# Antibody Fv design against MJ0287: a review of the interface

The binder, an antibody Fv, covers a mixed surface on MJ0287, an uncharacterized protein from Methanocaldococcus jannaschii. The patch runs from the end of one helix, through short strands and loops, into the start of another helix. It offers phenylalanine and leucine side chains, accessible backbone, and a scattering of lysines and glutamates.

Target sequence: MRIPPPLSNNKNRNRRYKRSQFEVIFEILHIIKEGEQIKTRIMYAANLDWRNFSKYIDFLISNGFIKKNKEKFELTELGKKLYSSLYELFEIMNSKP

Starting Fv: VH: QVQLQESGPGLVKPSETLSLTCTVSGFSIRKSVWHWVRQAPGKGLEWLGVINGLGLTNYNTPFTSRLTISVDTSKNQFSLKLSSVTAADTAVYYCARDLEGTLEHWGQGTLVTVSS VL: EIVLTQSPDFQSVTPKEKVTITCRASQSVDEGLHWYQQKPDQSPKLLIKHADELESGIPSRFSGSGSGTDFTLTINSLEAEDAATYYCQQDDFTSLTFGQGTKLEIK

In silico complex, binder last:
């Protein structure tokens, strides 16, 4: 289990139960890293609506973390670096004294 | 619309550091990906490296020990420093904007000569 | 690490003729292959993106094809202004590689 435990798709409470922006970014990168390339499949796998998904995708593309080739999304080398950094961060935060 | 312009010294002595700046107008440097590419006289295009608006970089392997690319968002500029230059570093240096994996916008290029 | 090999290195061509330039990648790049034109003392100019998408403002006599490792740039009816050097480029994961270039001259 490599995905940090606090990542959550909770729609039944208030906003404090939503994933942080870094958790959502990590999940999107992870989904793409695992082979999902199709926009709508990534969106559903990340449990995002269209509006929020578009905002994250725009951020990831504009900063060069993912690229779109025709209709397929892929991680870039910068995207792989971001993924690894977030993975290490979440591993540290899930470590218990 | 989006315009890029390279600037810096045209002549650099061997063993010194080549330093260039790309000034971007018509678009925020924070919201895109930026490249340096060079071309030695009579030769082909050679990719040097990339930086995004957050300062993350990736360099072409032969240059990893000598190349530094940085961004200054307050000036809407990104820059290149290439240390320990030799005559082999004489080239026209271009800055370019990445758009979906292509280099759609290029600067005019600036010739840097390393005297032997 | 991906090497792009263009063919031919040089070609002298008569106006109105069809010209074909090839680019071969050492590994599959899917459709992530782009073409540029560079005239003397000018910056490169994007012609074709993603193997076959003509860039806005580029004449329709230019076309691109291919996928994976083998790519072709075609000029259907060469004009004098097409005398230039042509480069292919791949952008595998924000790590760019250019082909060595193909120089076209007019007879």

All structures here are computed, and each change's effect is inferred from a prediction rather than measured. Numbering is sequential along each chain, not by an antibody scheme, and binder residues are labelled heavy or light.

In the starting model, CDR-H2 lies against target Phe59, Asn63, Phe65 and Leu78. CDR-L3 follows target Glu74 through Glu77, while acidic light chain residues pair with target Lys67 and Lys70. Each round is compared with the parent sequence, meaning the best design up to that point.

## Round 1: heavy Lys31Phe

Heavy Lys31Phe is expected to make little difference, so the parent sequence stays. This CDR-H1 position only grazes target Ser62 with either side chain, which suggests the ring finds little to lie against. Neighbouring heavy Arg30 gains a hydrogen bond to target Asn63, without evident benefit.

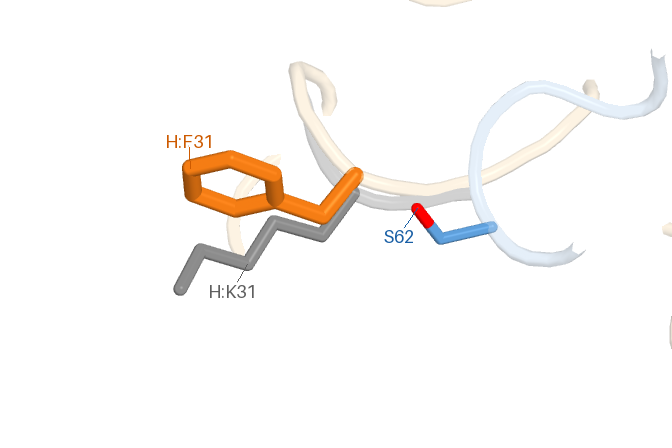
Heavy Lys31Phe beside target Ser62, with the old side chain in gray, the new one in orange and the target in blue. Each close-up shows one of several predicted models, with close polar atoms joined by dashes; the discussion ignores those that don't recur across predictions.

## Round 2: heavy Leu56Asn

Heavy Leu56Asn is expected to hurt badly and is dropped. The CDR-H2 leucine rests against target Phe65 and Leu78, whereas the asparagine variant cannot be placed reliably on the target. A polar amide is probably a poor substitute against these nonpolar side chains.

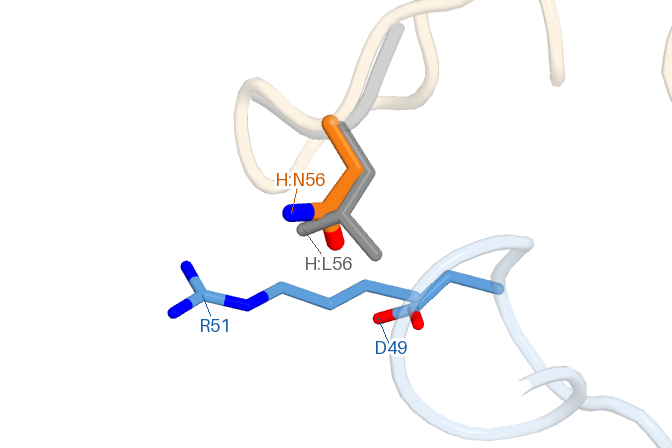
Heavy Leu56Asn with target Asp49 and Arg51, the old binder overlaid on the new pose.

## Round 3: heavy Arg30Lys and heavy Leu99Tyr

Together, heavy Arg30Lys and heavy Leu99Tyr are expected to help, and both enter the parent sequence. Heavy position 30, in CDR-H1, only brushes target Asn63 before and after. Heavy position 99, in CDR-H3, has no consistent target contact as either residue. The contacts do not explain the gain, and neither change can be credited alone.

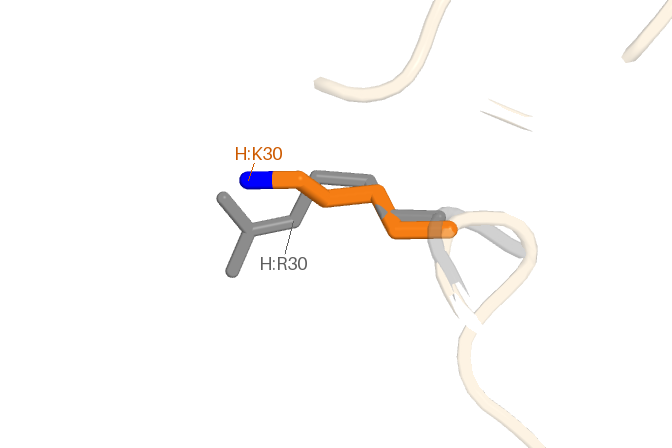
Heavy Arg30Lys, with no target residue near enough to be drawn.

## Round 4: light Gly32Ser

The expected effect of light Gly32Ser is roughly neutral, leaving the parent sequence as it is. In CDR-L1, the glycine hardly reaches target Asn69, while the serine hydrogen-bonds to it. Elsewhere, light Phe93 trades its packing against target Glu74 and Thr76 for target Lys80, and light Asp92 comes near the like-charged target Glu74. These shifts may offset the new bond.

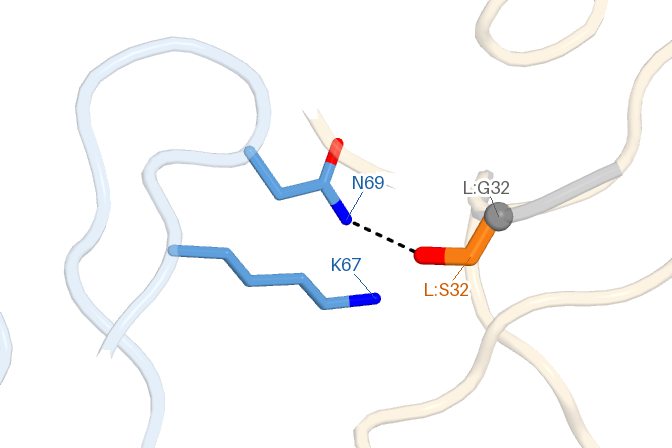
Light Gly32Ser with target Lys67 and Asn69.

## Round 5: light Thr94Gln

Light Thr94Gln is expected to help and is carried forward. The CDR-L3 threonine sits against target Thr76 and Leu78 and hydrogen-bonds to the backbone of target Glu77 and Leu78. Glutamine keeps that packing and the bond to target Leu78, and exchanges the bond to target Glu77 for bonds to target Thr76 and the backbone of target Gly64.

The longer side chain plausibly lets its amide, both a donor and an acceptor, bridge the target's loop and the start of its helix. Meanwhile, heavy Asn58 settles against target Glu77, and heavy Val33 loses its packing with target Asn63.

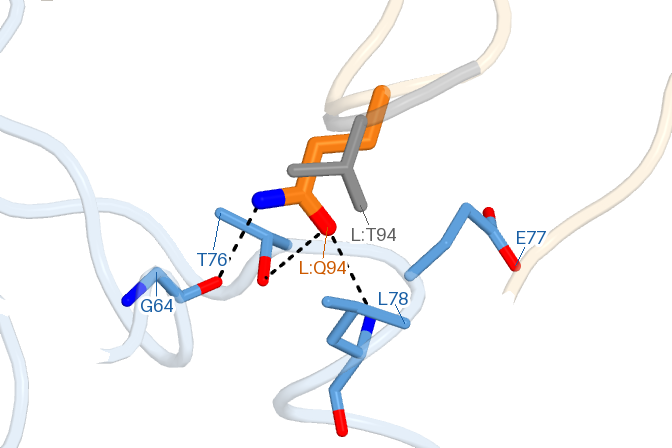
Light Thr94Gln among target Gly64, Thr76, Glu77 and Leu78.

## Round 6: heavy Lys31Asn and heavy Asn58Asp

Pairing heavy Lys31Asn with heavy Asn58Asp is expected to leave things much as they are, and neither is kept. Heavy position 31 still only skims target Ser62. In CDR-H2, heavy Asn58 lies against target Glu77; the aspartate forms a salt bridge with target Lys81 but also puts a negative charge near that glutamate. Attraction and repulsion may roughly cancel.

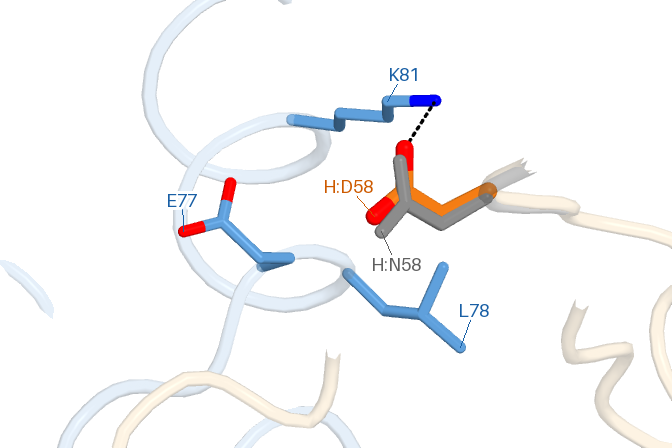
Heavy Asn58Asp with target Glu77, Leu78 and Lys81.

## Round 7: heavy Leu54Asn and light Glu31Gln

Heavy Leu54Asn with light Glu31Gln is expected to hurt severely, so the pair is discarded. In the parent sequence, heavy Leu54 of CDR-H2 contacts target Asn63 and Phe65, and light Glu31 of CDR-L1 lies along target Lys70. The variant has no dependable binding geometry. Losing nonpolar packing, losing a charge beside the lysine, or both could be responsible.

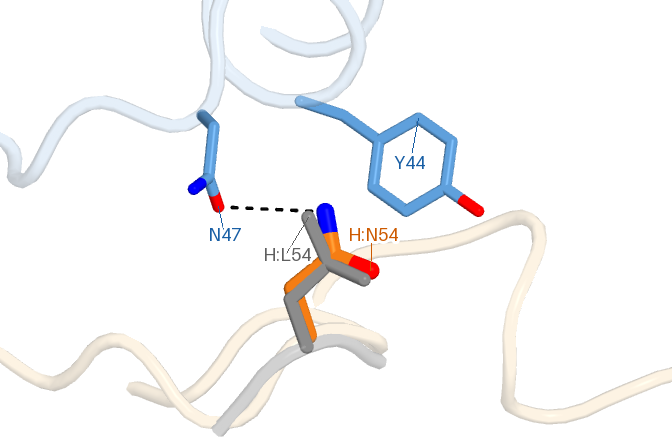
Heavy Leu54Asn with target Tyr44 and Asn47, the old binder overlaid on the new pose.

## Round 8: heavy Leu56Ile and light Gly32Ser

Combining heavy Leu56Ile and light Gly32Ser is expected to help slightly, and both join the parent sequence. Heavy Leu56 at this stage packs only against target Phe65, while isoleucine also reaches target Leu78 and Lys81. Light Ser32 hydrogen-bonds to target Lys67 and Asn69, where glycine has no lasting contact.

Isoleucine stays nonpolar, and its different branching may fit this patch better. The serine's neutral showing in round 4 comes from an earlier parent sequence, so it does not settle which change matters here.

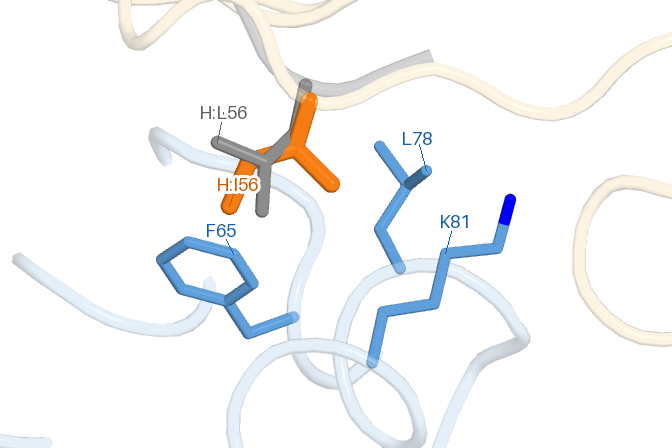
Heavy Leu56Ile with target Phe65, Leu78 and Lys81.

## Round 9: light Glu31Asp and light Gln94Leu

Light Glu31Asp plus light Gln94Leu is expected to hurt greatly and is not retained. The prediction no longer settles on a trustworthy complex. Leucine cannot reproduce the glutamine's side-chain hydrogen bonds around target Gly64, Thr76 and Leu78, and the shorter aspartate may not reach target Lys70 as well. Either loss could contribute.

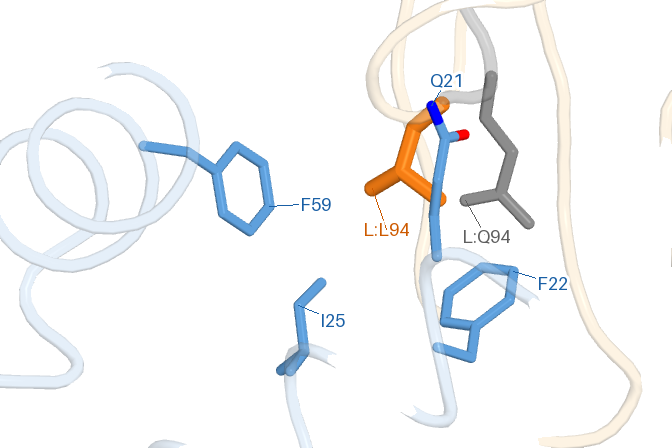
Light Gln94Leu with target Gln21, Phe22, Ile25 and Phe59, the old binder overlaid on the new pose.

## Round 10: light Gln94Ser

On its own, light Gln94Ser is expected to hurt, so glutamine stays. Serine makes only glancing contact with target Gly64, Thr76, Glu77 and Leu78, and the glutamine's hydrogen bonds are gone. Heavy Ser32 also loses its backbone bond to target Ser62. Polarity alone seems insufficient at light position 94 without the size to engage these partners.

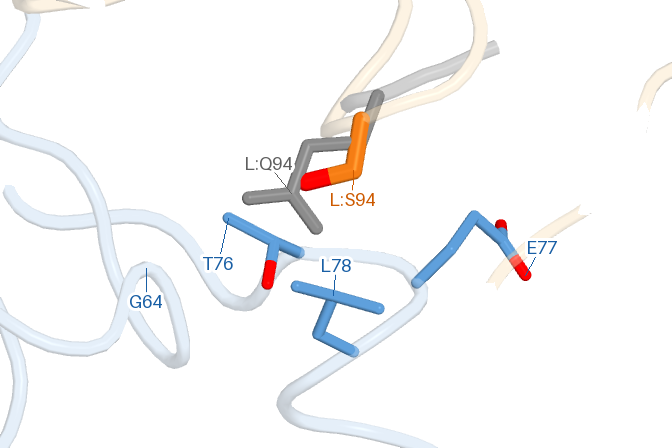
Light Gln94Ser among target Gly64, Thr76, Glu77 and Leu78.

## Round 11: heavy Asn52Tyr and heavy Glu100Tyr

Heavy Asn52Tyr and heavy Glu100Tyr are jointly expected to hurt a great deal, and the parent sequence stands. Heavy Asn52, in CDR-H2, bonds to the backbone of target Asn63 and nestles against that residue and target Leu78. Heavy Glu100, in CDR-H3, is at the fringe of target Lys67 and Lys68. With the tyrosines, the Fv's placement is uncertain. Crowding at heavy position 52 is a plausible cause, though that change is not isolated.

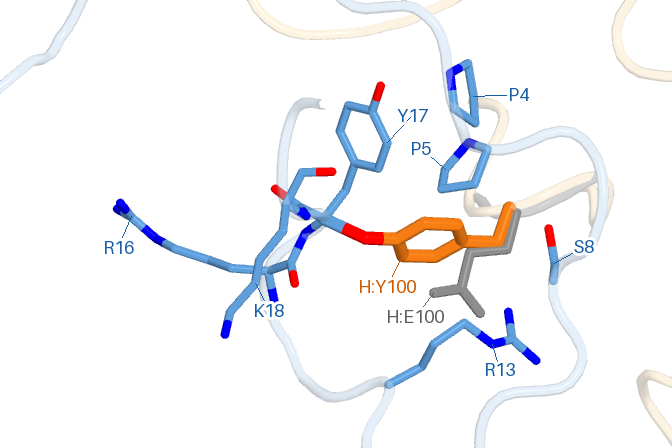
Heavy Glu100Tyr with target residues including Pro4, Pro5, Arg13 and Tyr17, the old binder overlaid on the new pose.

## Round 12: heavy Leu54Ala

Heavy Leu54Ala is expected to hurt sharply and is set aside. Alanine removes most of the side chain that meets target Asn63 and Phe65, and no reliable complex emerges. This single change suggests the position needs nonpolar bulk, which also fits the asparagine result in round 7.

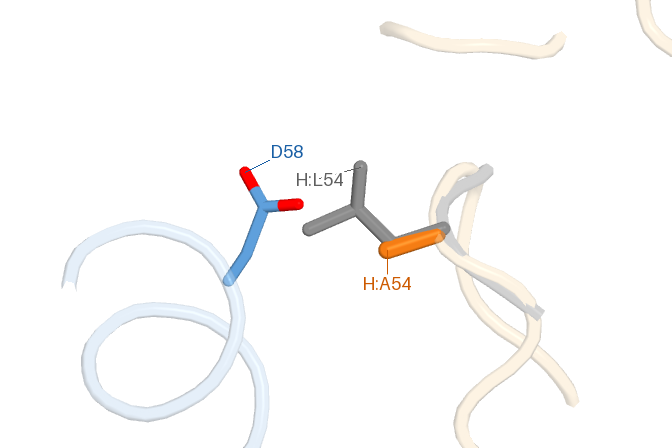
Heavy Leu54Ala with target Asp58, the old binder overlaid on the new pose.

## Round 13: heavy Glu100Asp

Heavy Glu100Asp is expected to hurt, and glutamate remains. Both acids make only marginal contact with target Lys67 and Lys68, so the local contacts offer no explanation. Further away, heavy Ser32 loses its backbone bond to target Ser62, and heavy Asn52 and Leu54 stop packing against target Asn63. Shortening this side chain may alter how the heavy chain seats.

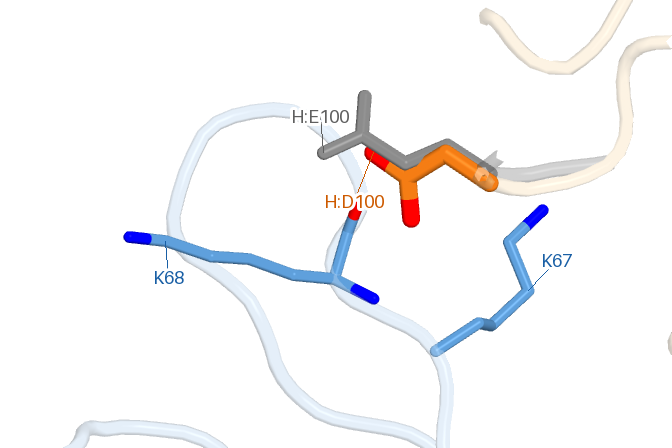
Heavy Glu100Asp with target Lys67 and Lys68.

## Round 14: heavy Ser32Gln and light Gln94Val

Made together, heavy Ser32Gln and light Gln94Val are expected to hurt badly, and neither goes forward. The variant's position on the target is unresolved. Valine lacks the amide that links light Gln94 to target Gly64, Thr76 and Leu78, while a larger residue in CDR-H1 could disturb the backbone bond between heavy Ser32 and target Ser62. Their effects cannot be separated.

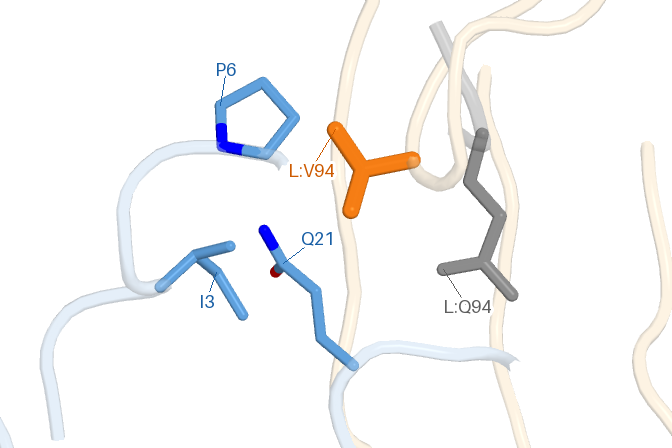
Light Gln94Val with target Ile3, Pro6 and Gln21, the old binder overlaid on the new pose.

## Round 15: heavy Lys30Ser and heavy Ile56Asp

Heavy Lys30Ser with heavy Ile56Asp is expected to hurt severely, leaving the parent sequence unchanged. The new complex is too uncertain to read. Heavy Lys30 scarcely meets target Asn63, whereas heavy Ile56 lies against target Phe65, Leu78 and Lys81. Placing a charge on that largely nonpolar patch is the likelier problem, in keeping with round 2, though the serine may contribute.

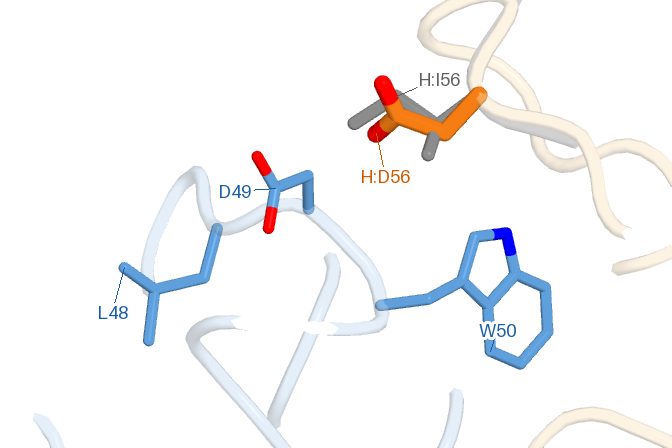
Heavy Ile56Asp with target Leu48, Asp49 and Trp50, the old binder overlaid on the new pose.

## Round 16: heavy Lys31Gly and heavy Asn58Gln

The combination of heavy Lys31Gly and heavy Asn58Gln is expected to hurt and is not adopted. Heavy position 31 remains at the edge of target Ser62. Heavy Gln58 keeps the contact with target Glu77 and adds a hydrogen bond to target Lys81, and light His50 gains bonds to target Asn69 and Lys70. However, heavy Ile56 loses its packing against target Leu78 and Lys81. That loss, or a looser CDR-H1 with glycine, may outweigh the added bonds.

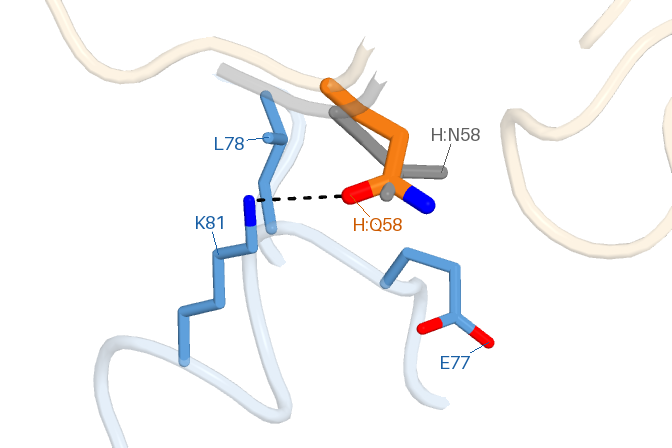
Heavy Asn58Gln with target Glu77, Leu78 and Lys81.

## The resulting design

The best design is that of round 8, carrying heavy Arg30Lys, Leu56Ile and Leu99Tyr with light Gly32Ser and Thr94Gln. It is predicted to be far better than the start, although its modelled interface is only moderately confident.

Final Fv: VH: QVQLQESGPGLVKPSETLSLTCTVSGFSIKKSVWHWVRQAPGKGLEWLGVINGLGITNYNTPFTSRLTISVDTSKNQFSLKLSSVTAADTAVYYCARDYEGTLEHWGQGTLVTVSS VL: EIVLTQSPDFQSVTPKEKVTITCRASQSVDESLHWYQQKPDQSPKLLIKHADELESGIPSRFSGSGSGTDFTLTINSLEAEDAATYYCQQDDFQSLTFGQGTKLEIK

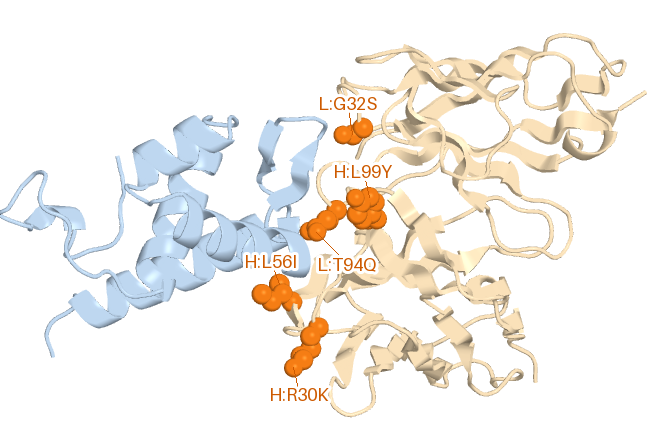
The whole final complex, with the target in pale blue, the binder in pale orange and side chains that differ from the start as orange spheres.

## What this target wants from a binder

The predictions favor substantial aliphatic side chains around target Phe65: leucine at heavy 54, and isoleucine or leucine at heavy 56. At light 94 they favor glutamine, whose amide reaches target Thr76 and the backbone of target Gly64 and Leu78. Heavy Glu100 is preferred to aspartate, and heavy Lys30 and Tyr99 are favored as a pair, despite little direct contact.

The modelled interface also uses compact polar residues: heavy Ser32 and Asn52 against the backbone of target Ser62 and Asn63, and light Ser32 beside target Lys67 and Asn69. Light Asp52, Glu53 and Asp91 supply salt bridges to target Lys70 and Lys67, and light Phe93 lies along target Glu74 and Thr76, though these acids and the phenylalanine are untested.

The predictions argue against trimming heavy Leu54, making heavy 56 polar or charged, and putting serine at light 94. With less certainty, because the changes come paired, they also disfavor a nonpolar residue at light 94 and a bulky ring at heavy 52. An extra hydrogen bond or salt bridge appears to offer little when it costs existing packing or brings like charges together.